An arginine projects from a helix of the target, a bacterial plasmid stabilization protein, placing a positive charge beside a hydrophobic patch built around two phenylalanines. The binder is a nanobody that meets this surface with all three CDR loops. None of these designs has been made or assayed, so every structure and binding effect is a prediction.

Target sequence: MTDMTNKVRFAKEATIEFRESVNFYELKAKGLGLKLTNEIDSTIERIKLNFDLYPRVVENIRKIQVNKFPYSLFYEIENDTLIILRIFHNKRKPIDW

Starting nanobody: EVQLVESGGGLVQPGGSLRLSCAASRFAFYLYPMYWVRQAPGKGLEWVSEIDNFDDTTKYPDSVKGRFTISRDNAKNTLYLQMNSLRPEDTAVYYCAAGGLSGSSSGSSVLYYRGQGTLVTVSS

Structure prediction before any mutation:
Amino acid sequence: MTDMTNKVRFAKEATIEFRESVNFYELKAKGLGLKLTNEIDSTIERIKLNFDLYPRVVENIRKIQVNKFPYSLFYEIENDTLIILRIFHNKRKPIDW
Amino acid sequence: EVQLVESGGGLVQPGGSLRLSCAASRFAFYLYPMYWVRQAPGKGLEWVSEIDNFDDTTKYPDSVKGRFTISRDNAKNTLYLQMNSLRPEDTAVYYCAAGGLSGSSSGSSVLYYRGQGTLVTVSS
């Protein structure tokens, strides 16, 4: 597993969802947004250790659960870049890919 | 937990330049929008600059636009502020800050964490 130099990028939708979710929890309690951010970072590190471990939802797109929070990351690999496509609340209407 | 440590402040003459640094630790720096804010003597906090965490887009109020440049180095967990053409009204304690949603200058931004500050004095 030597590709830890791969870039991580966030799709536009994921940047919005990241900001909304972190702000929601931080406003709920000081430090709770930080805990969410740390779990998202941990989740990204888990993907980097084994890109293929987590289930596909459609051809190149995979889903991984964020620990301790009701969010999933949807991601793909393109040209050795990890692309975070969505940071999606588990109870929302499923994404129409 | 979150640690933000500013440095680089000092005494400088009007028209001079100064570069501030902010060393960040104990959080995932690359995932946070970062800010410089300042507090002049007897005044409230004033937003000075913002850099986005996803595309490195920068924003400045008119009071510093063209004179100040924010940048970040995610590999070194460090935020910078290059201040040029300094004026006496730039005298303040400058704080590095993390948090908030982008849209930063809209008043809906929340600065979750702030360092202890570094003093910049612009005086003859």

Initially, the nanobody's D52 forms a salt bridge with that arginine, target R19, while its L31 and F54 cover target F10 and F18. Each variant is built on and compared with the incumbent, the best design so far. Residues belong to the nanobody unless marked as the target's.

Y30R replaces a CDR1 tyrosine that hydrogen-bonds to target D41. It is predicted to impair binding. No reliable pose emerges, suggesting that a charge complementary to the aspartate cannot stand in for the phenol ring.

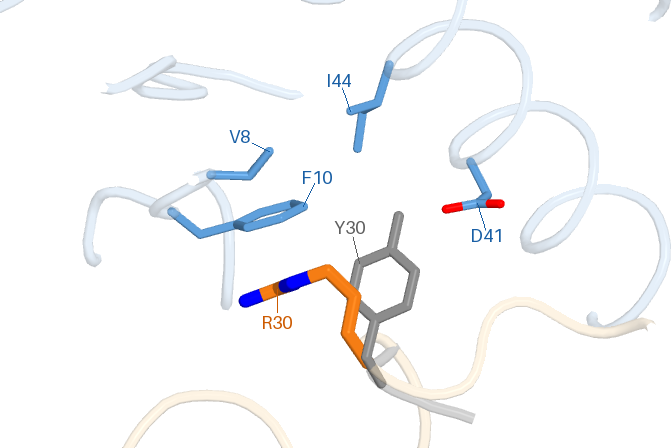
Y30R near target V8, F10, D41 and I44, with the old side chain gray, the new one orange and target residues blue. These views use one predicted model apiece and draw its polar contacts as dashes; the text counts only contacts that most of the models share.

F27Y adds a hydroxyl to a CDR1 residue that has no stable target contact. Predicted binding is severely impaired, and the nanobody's placement becomes uncertain. The contacts do not explain this, although the phenylalanine may support the loop.

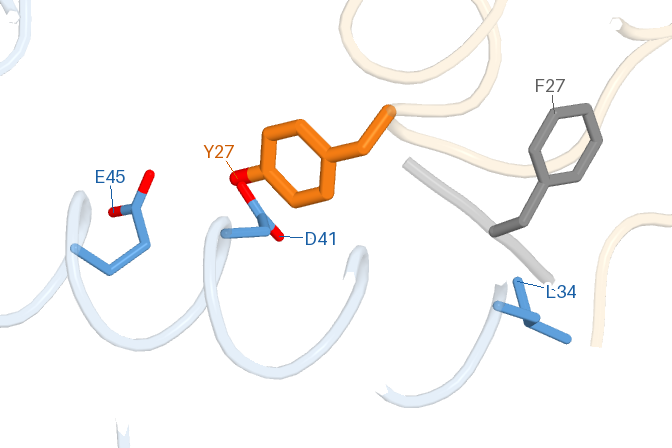
F27Y, superimposed on the earlier pose, with target L34, D41 and E45.

A28K lengthens a CDR1 side chain that rests against target D41. This is predicted to impair binding greatly. The complex has no dependable arrangement, perhaps because lysine is too long for the space.

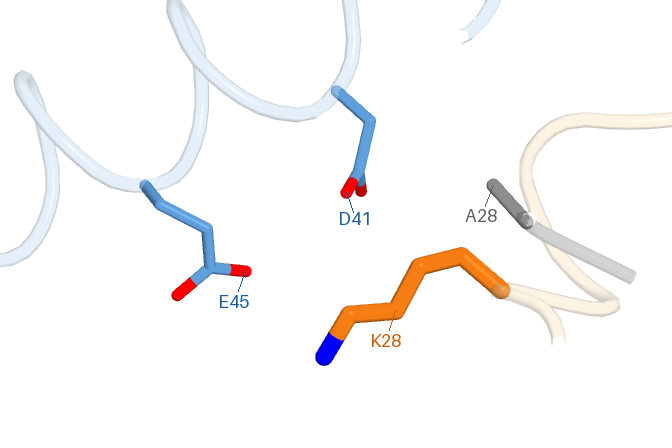
A28K with target D41 and E45.

Y30R/S102D again replaces the tyrosine bonded to target D41 and also changes a CDR3 serine that grazes target R19. The pair is predicted to impair binding severely, leaving no credible pose. Y30R is unfavorable alone, and S102D is not examined separately.

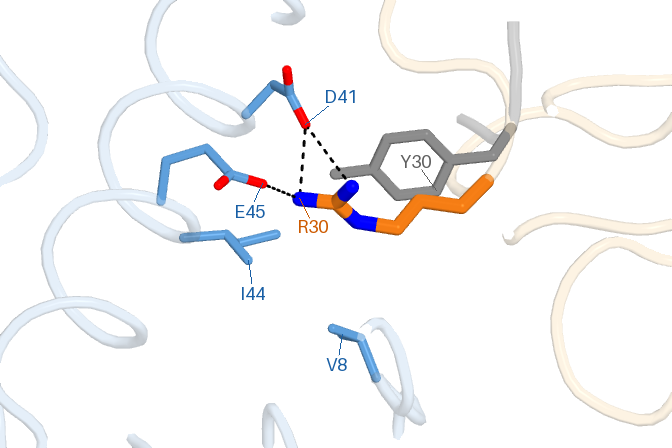
Y30R in the double variant, with target V8, D41, I44 and E45.

N53Q extends a CDR2 amide that lightly touches target F18 and R19. It is predicted to improve binding greatly and is carried forward. Q53 only brushes target F18, but Y30 gains packing against target I44, so the benefit may come indirectly from better seating of CDR1.

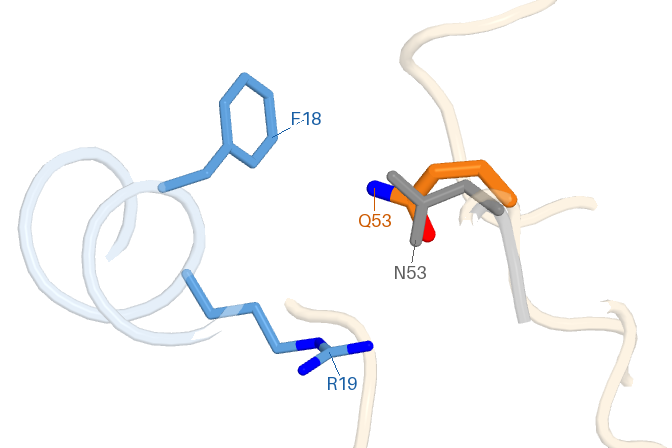
N53Q with target F18 and R19.

G99S adds a side chain at a CDR3 position lacking steady target contact. A large impairment of binding is predicted. Serine makes no lasting contact either, yet the nanobody shifts and Y30 leaves target I44. The loop may need glycine's small size or flexibility.

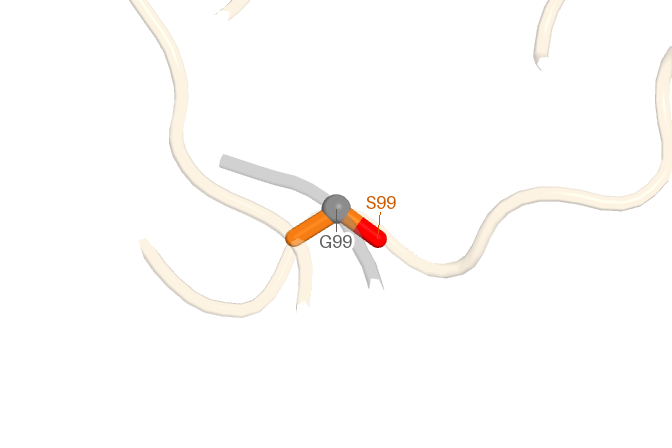
G99S, with no target residue near enough to show.

V110G removes a CDR3 side chain that skims target E26. Predicted binding is essentially unchanged, and the incumbent stays. Glycine loses the marginal contact, which apparently contributes little at this stage.

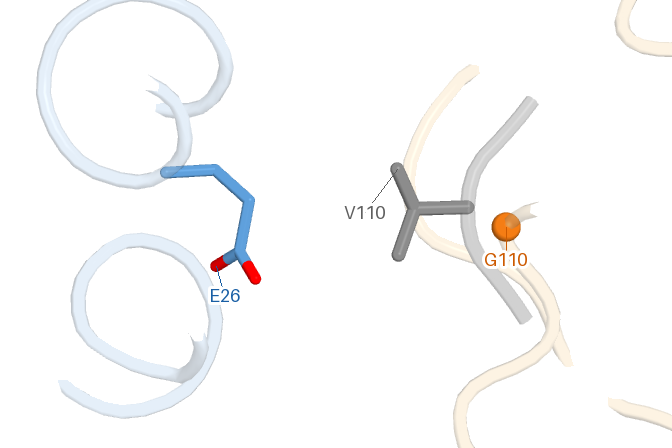
V110G with target E26.

Y113K replaces a CDR3 ring lying against target L34. The substitution is predicted to impair binding sharply. Lysine loses that contact, and the pose moves: A28 and Y30 disengage from target D41, and Y30 from target I44. A new hydrogen bond from Y32 to target D41 and a salt bridge from D55 to target R19 apparently cannot compensate.

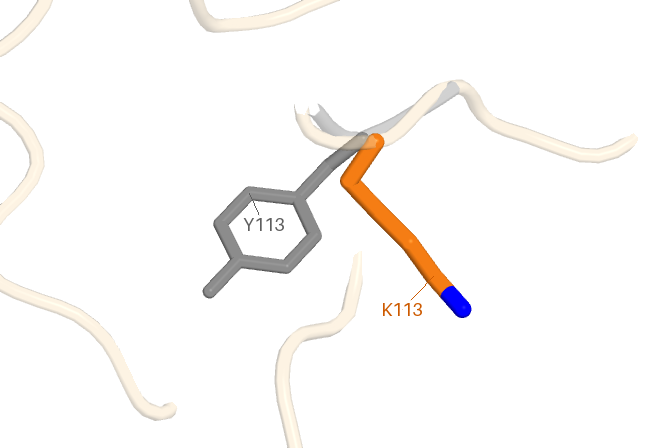
Y113K, with the old binder superimposed on the new pose and no target residue in range.

D52Q neutralizes the CDR2 partner of target R19. Binding is predicted to be greatly impaired. Glutamine makes only glancing contact with the arginine, which suggests that this position needs a negative charge rather than polarity alone.

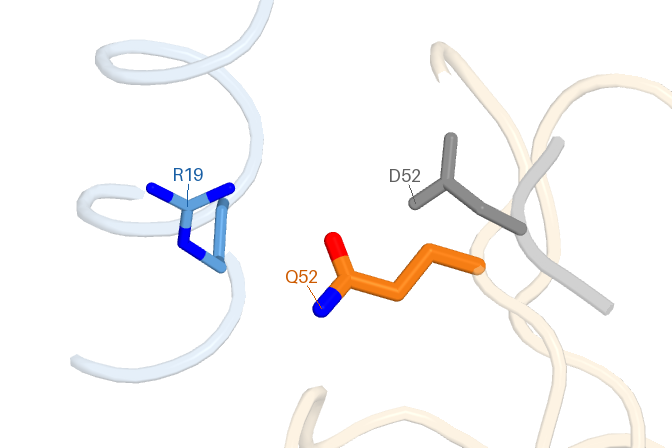
D52Q with target R19.

F54M exchanges the CDR2 ring that sits against target F10, T15, F18 and R19 for a flexible thioether. It is predicted to impair binding severely. Methionine still reaches the first three, but the pose shifts, so a rigid aromatic face probably fits the target's phenylalanines better.

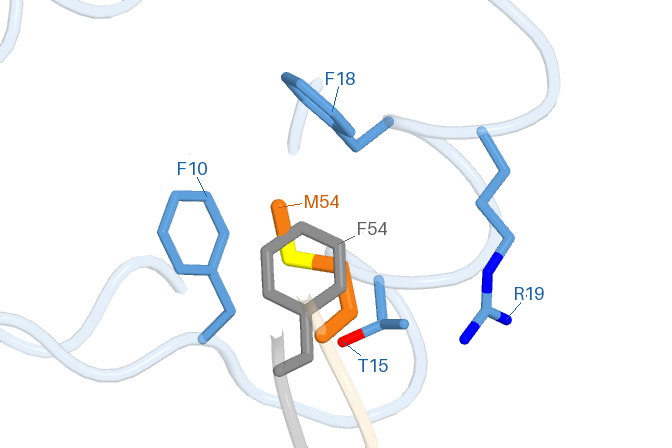
F54M with target F10, T15, F18 and R19.

Y32R alters a CDR1 residue packed against target L34 and T37. The prediction is a large impairment of binding. No trustworthy pose remains, plausibly because a long cation suits this weakly polar surface poorly.

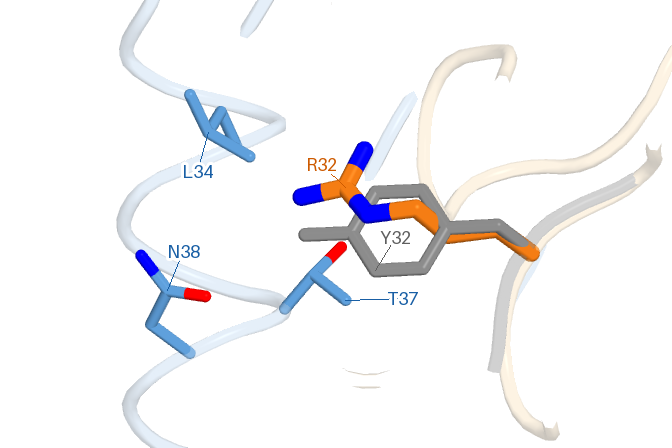
Y32R, superimposed on the earlier pose, with target L34, T37 and N38.

P33A/G100P removes a CDR1 proline with no steady contact and introduces one in CDR3, where glycine just reaches target V22. Together they are predicted to improve binding, and both join the incumbent. A33 stays off the target, whereas P100 nestles against target F18, V22 and T37, and L101 gains contact with target R19. Proline plausibly fills hydrophobic space and stiffens the loop, although neither substitution is isolated.

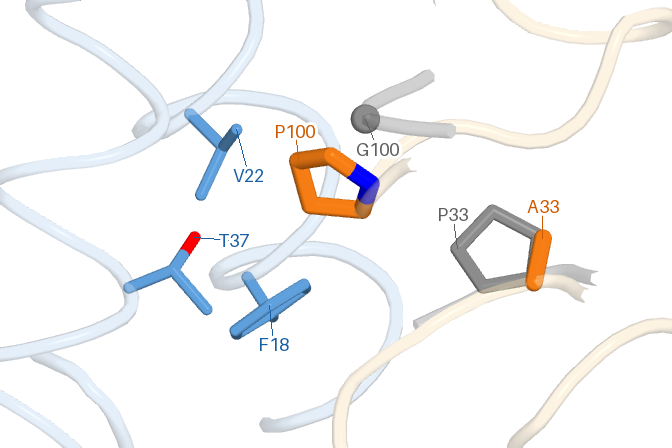
P33A/G100P with target F18, V22 and T37.

Y32H puts a smaller ring in place of the tyrosine on target L34 and T37. This variant is predicted to improve binding and becomes the incumbent. H32 only grazes those residues, but V110 now packs against target E26, and Y112 contacts target G31 and hydrogen-bonds to its backbone. Unlike arginine, a compact, mostly neutral ring may let CDR3 settle closer.

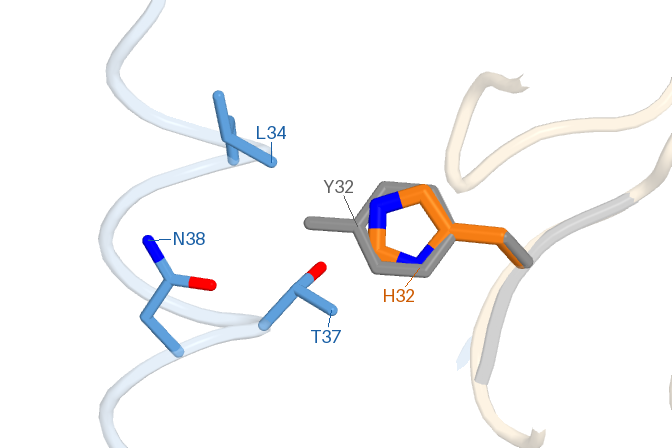
Y32H with target L34, T37 and N38.

S105Y enlarges a CDR3 serine that makes no persistent contact. Binding is predicted to stay about the same, so serine is retained. The tyrosine lies against target R19 and N23, but this probably peripheral packing brings no evident gain.

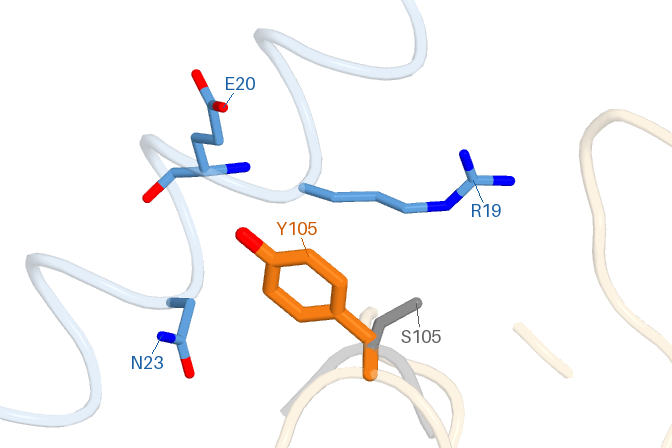
S105Y with target R19, E20 and N23.

S105E places an acid at the same noncontacting position. It leaves predicted binding much as it was and is not adopted. Glutamate forms no stable contact, even with target R19, consistent with a tolerant, exposed position.

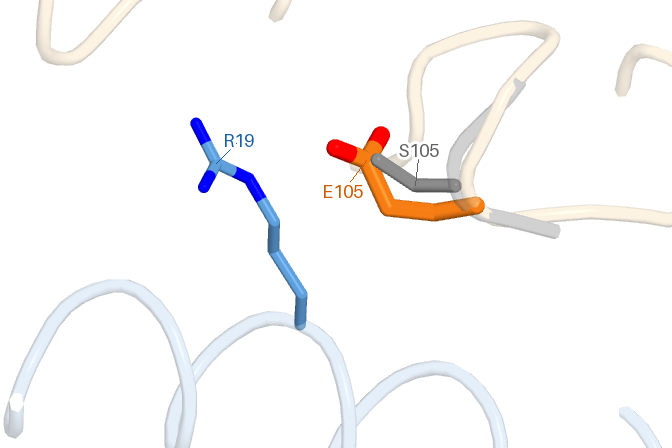
S105E with target R19.

Y112L replaces a CDR3 tyrosine that packs against target E26, G31 and L34 and hydrogen-bonds to target E26 and the target G31 backbone. It is predicted to impair binding greatly. Leucine keeps only the packing on target E26, and V110 loses its own contact there. The lack of both a ring and a hydrogen-bonding group is the likely cause.

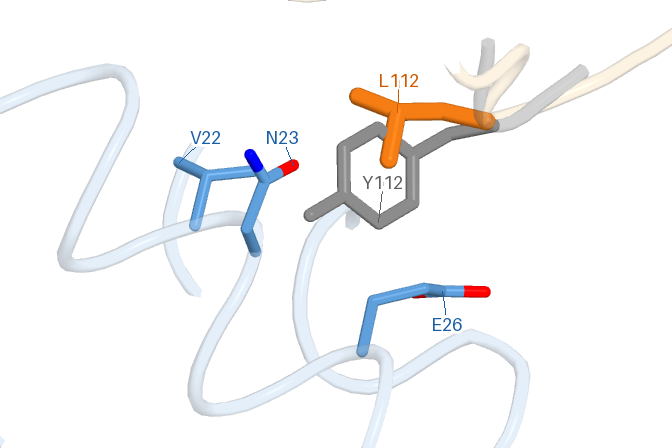
Y112L, with the old binder superimposed on the new pose, near target V22, N23 and E26.

F54Y/Y112Q changes both the ring on target F10, T15 and F18 and the ring on target E26, G31 and L34. Severely impaired binding is predicted, with no well-defined pose. A hydroxyl may be unwelcome in the hydrophobic patch, or glutamine may pack poorly, but the effects cannot be separated.

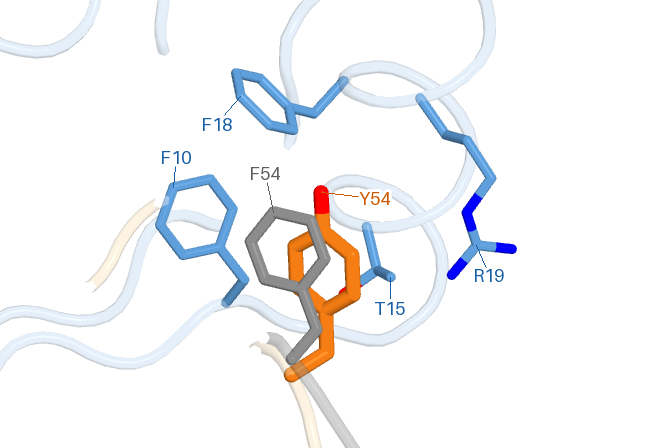
F54Y in the double variant, with target F10, T15, F18 and R19.

Y112H substitutes a smaller polar ring for the tyrosine spanning target E26, G31 and L34. Little change in binding is predicted, and the incumbent stands. Histidine loses the contacts with target G31 but keeps the hydrogen bond to target E26 and the packing on target L34. Leucine keeps neither, suggesting that these two interactions matter most here.

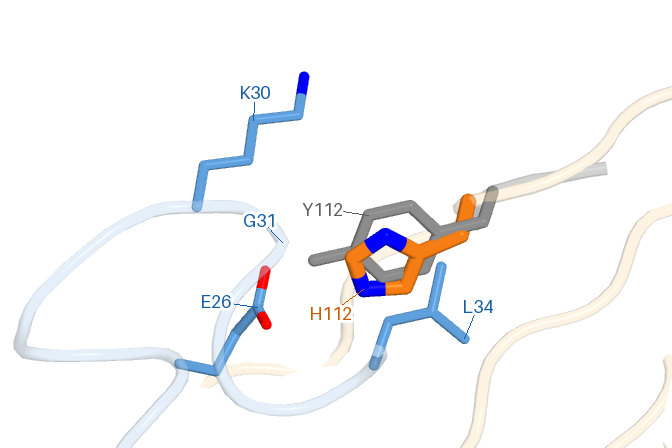
Y112H with target E26, K30, G31 and L34.

The best design overall carries Y32H/P33A/N53Q/G100P. Its interface is modelled with confidence, and the substitutions together are predicted to improve binding greatly over the start.

Final nanobody: EVQLVESGGGLVQPGGSLRLSCAASRFAFYLHAMYWVRQAPGKGLEWVSEIDQFDDTTKYPDSVKGRFTISRDNAKNTLYLQMNSLRPEDTAVYYCAAGPLSGSSSGSSVLYYRGQGTLVTVSS

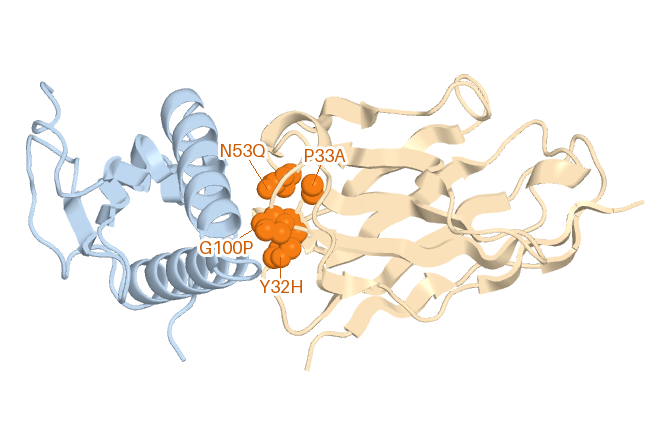
The final complex, with the target pale blue, the nanobody pale orange and the substituted side chains as orange spheres.

The predictions favor a binder that covers target F10, F18, V22 and T37 with closely fitting hydrophobic groups, here L31, F54 and P100 (introduced with A33), with L101 alongside. Around this core they favor an acid at position 52 for target R19, tyrosine at 30 for target D41 and I44, a hydrogen-bonding ring at 112 for target E26, and tyrosine at 113 for target L34. Positions with little direct contact also matter, with phenylalanine preferred at 27, histidine at 32, glutamine at 53 and glycine at 99, whereas 105 tolerates varied chemistry without benefit. The predictions argue against long cationic side chains at 28, 30, 32 or 113, even where target D41 is close, and against neutralizing D52 or trading the rings at 54 and 112 for nonaromatic chains.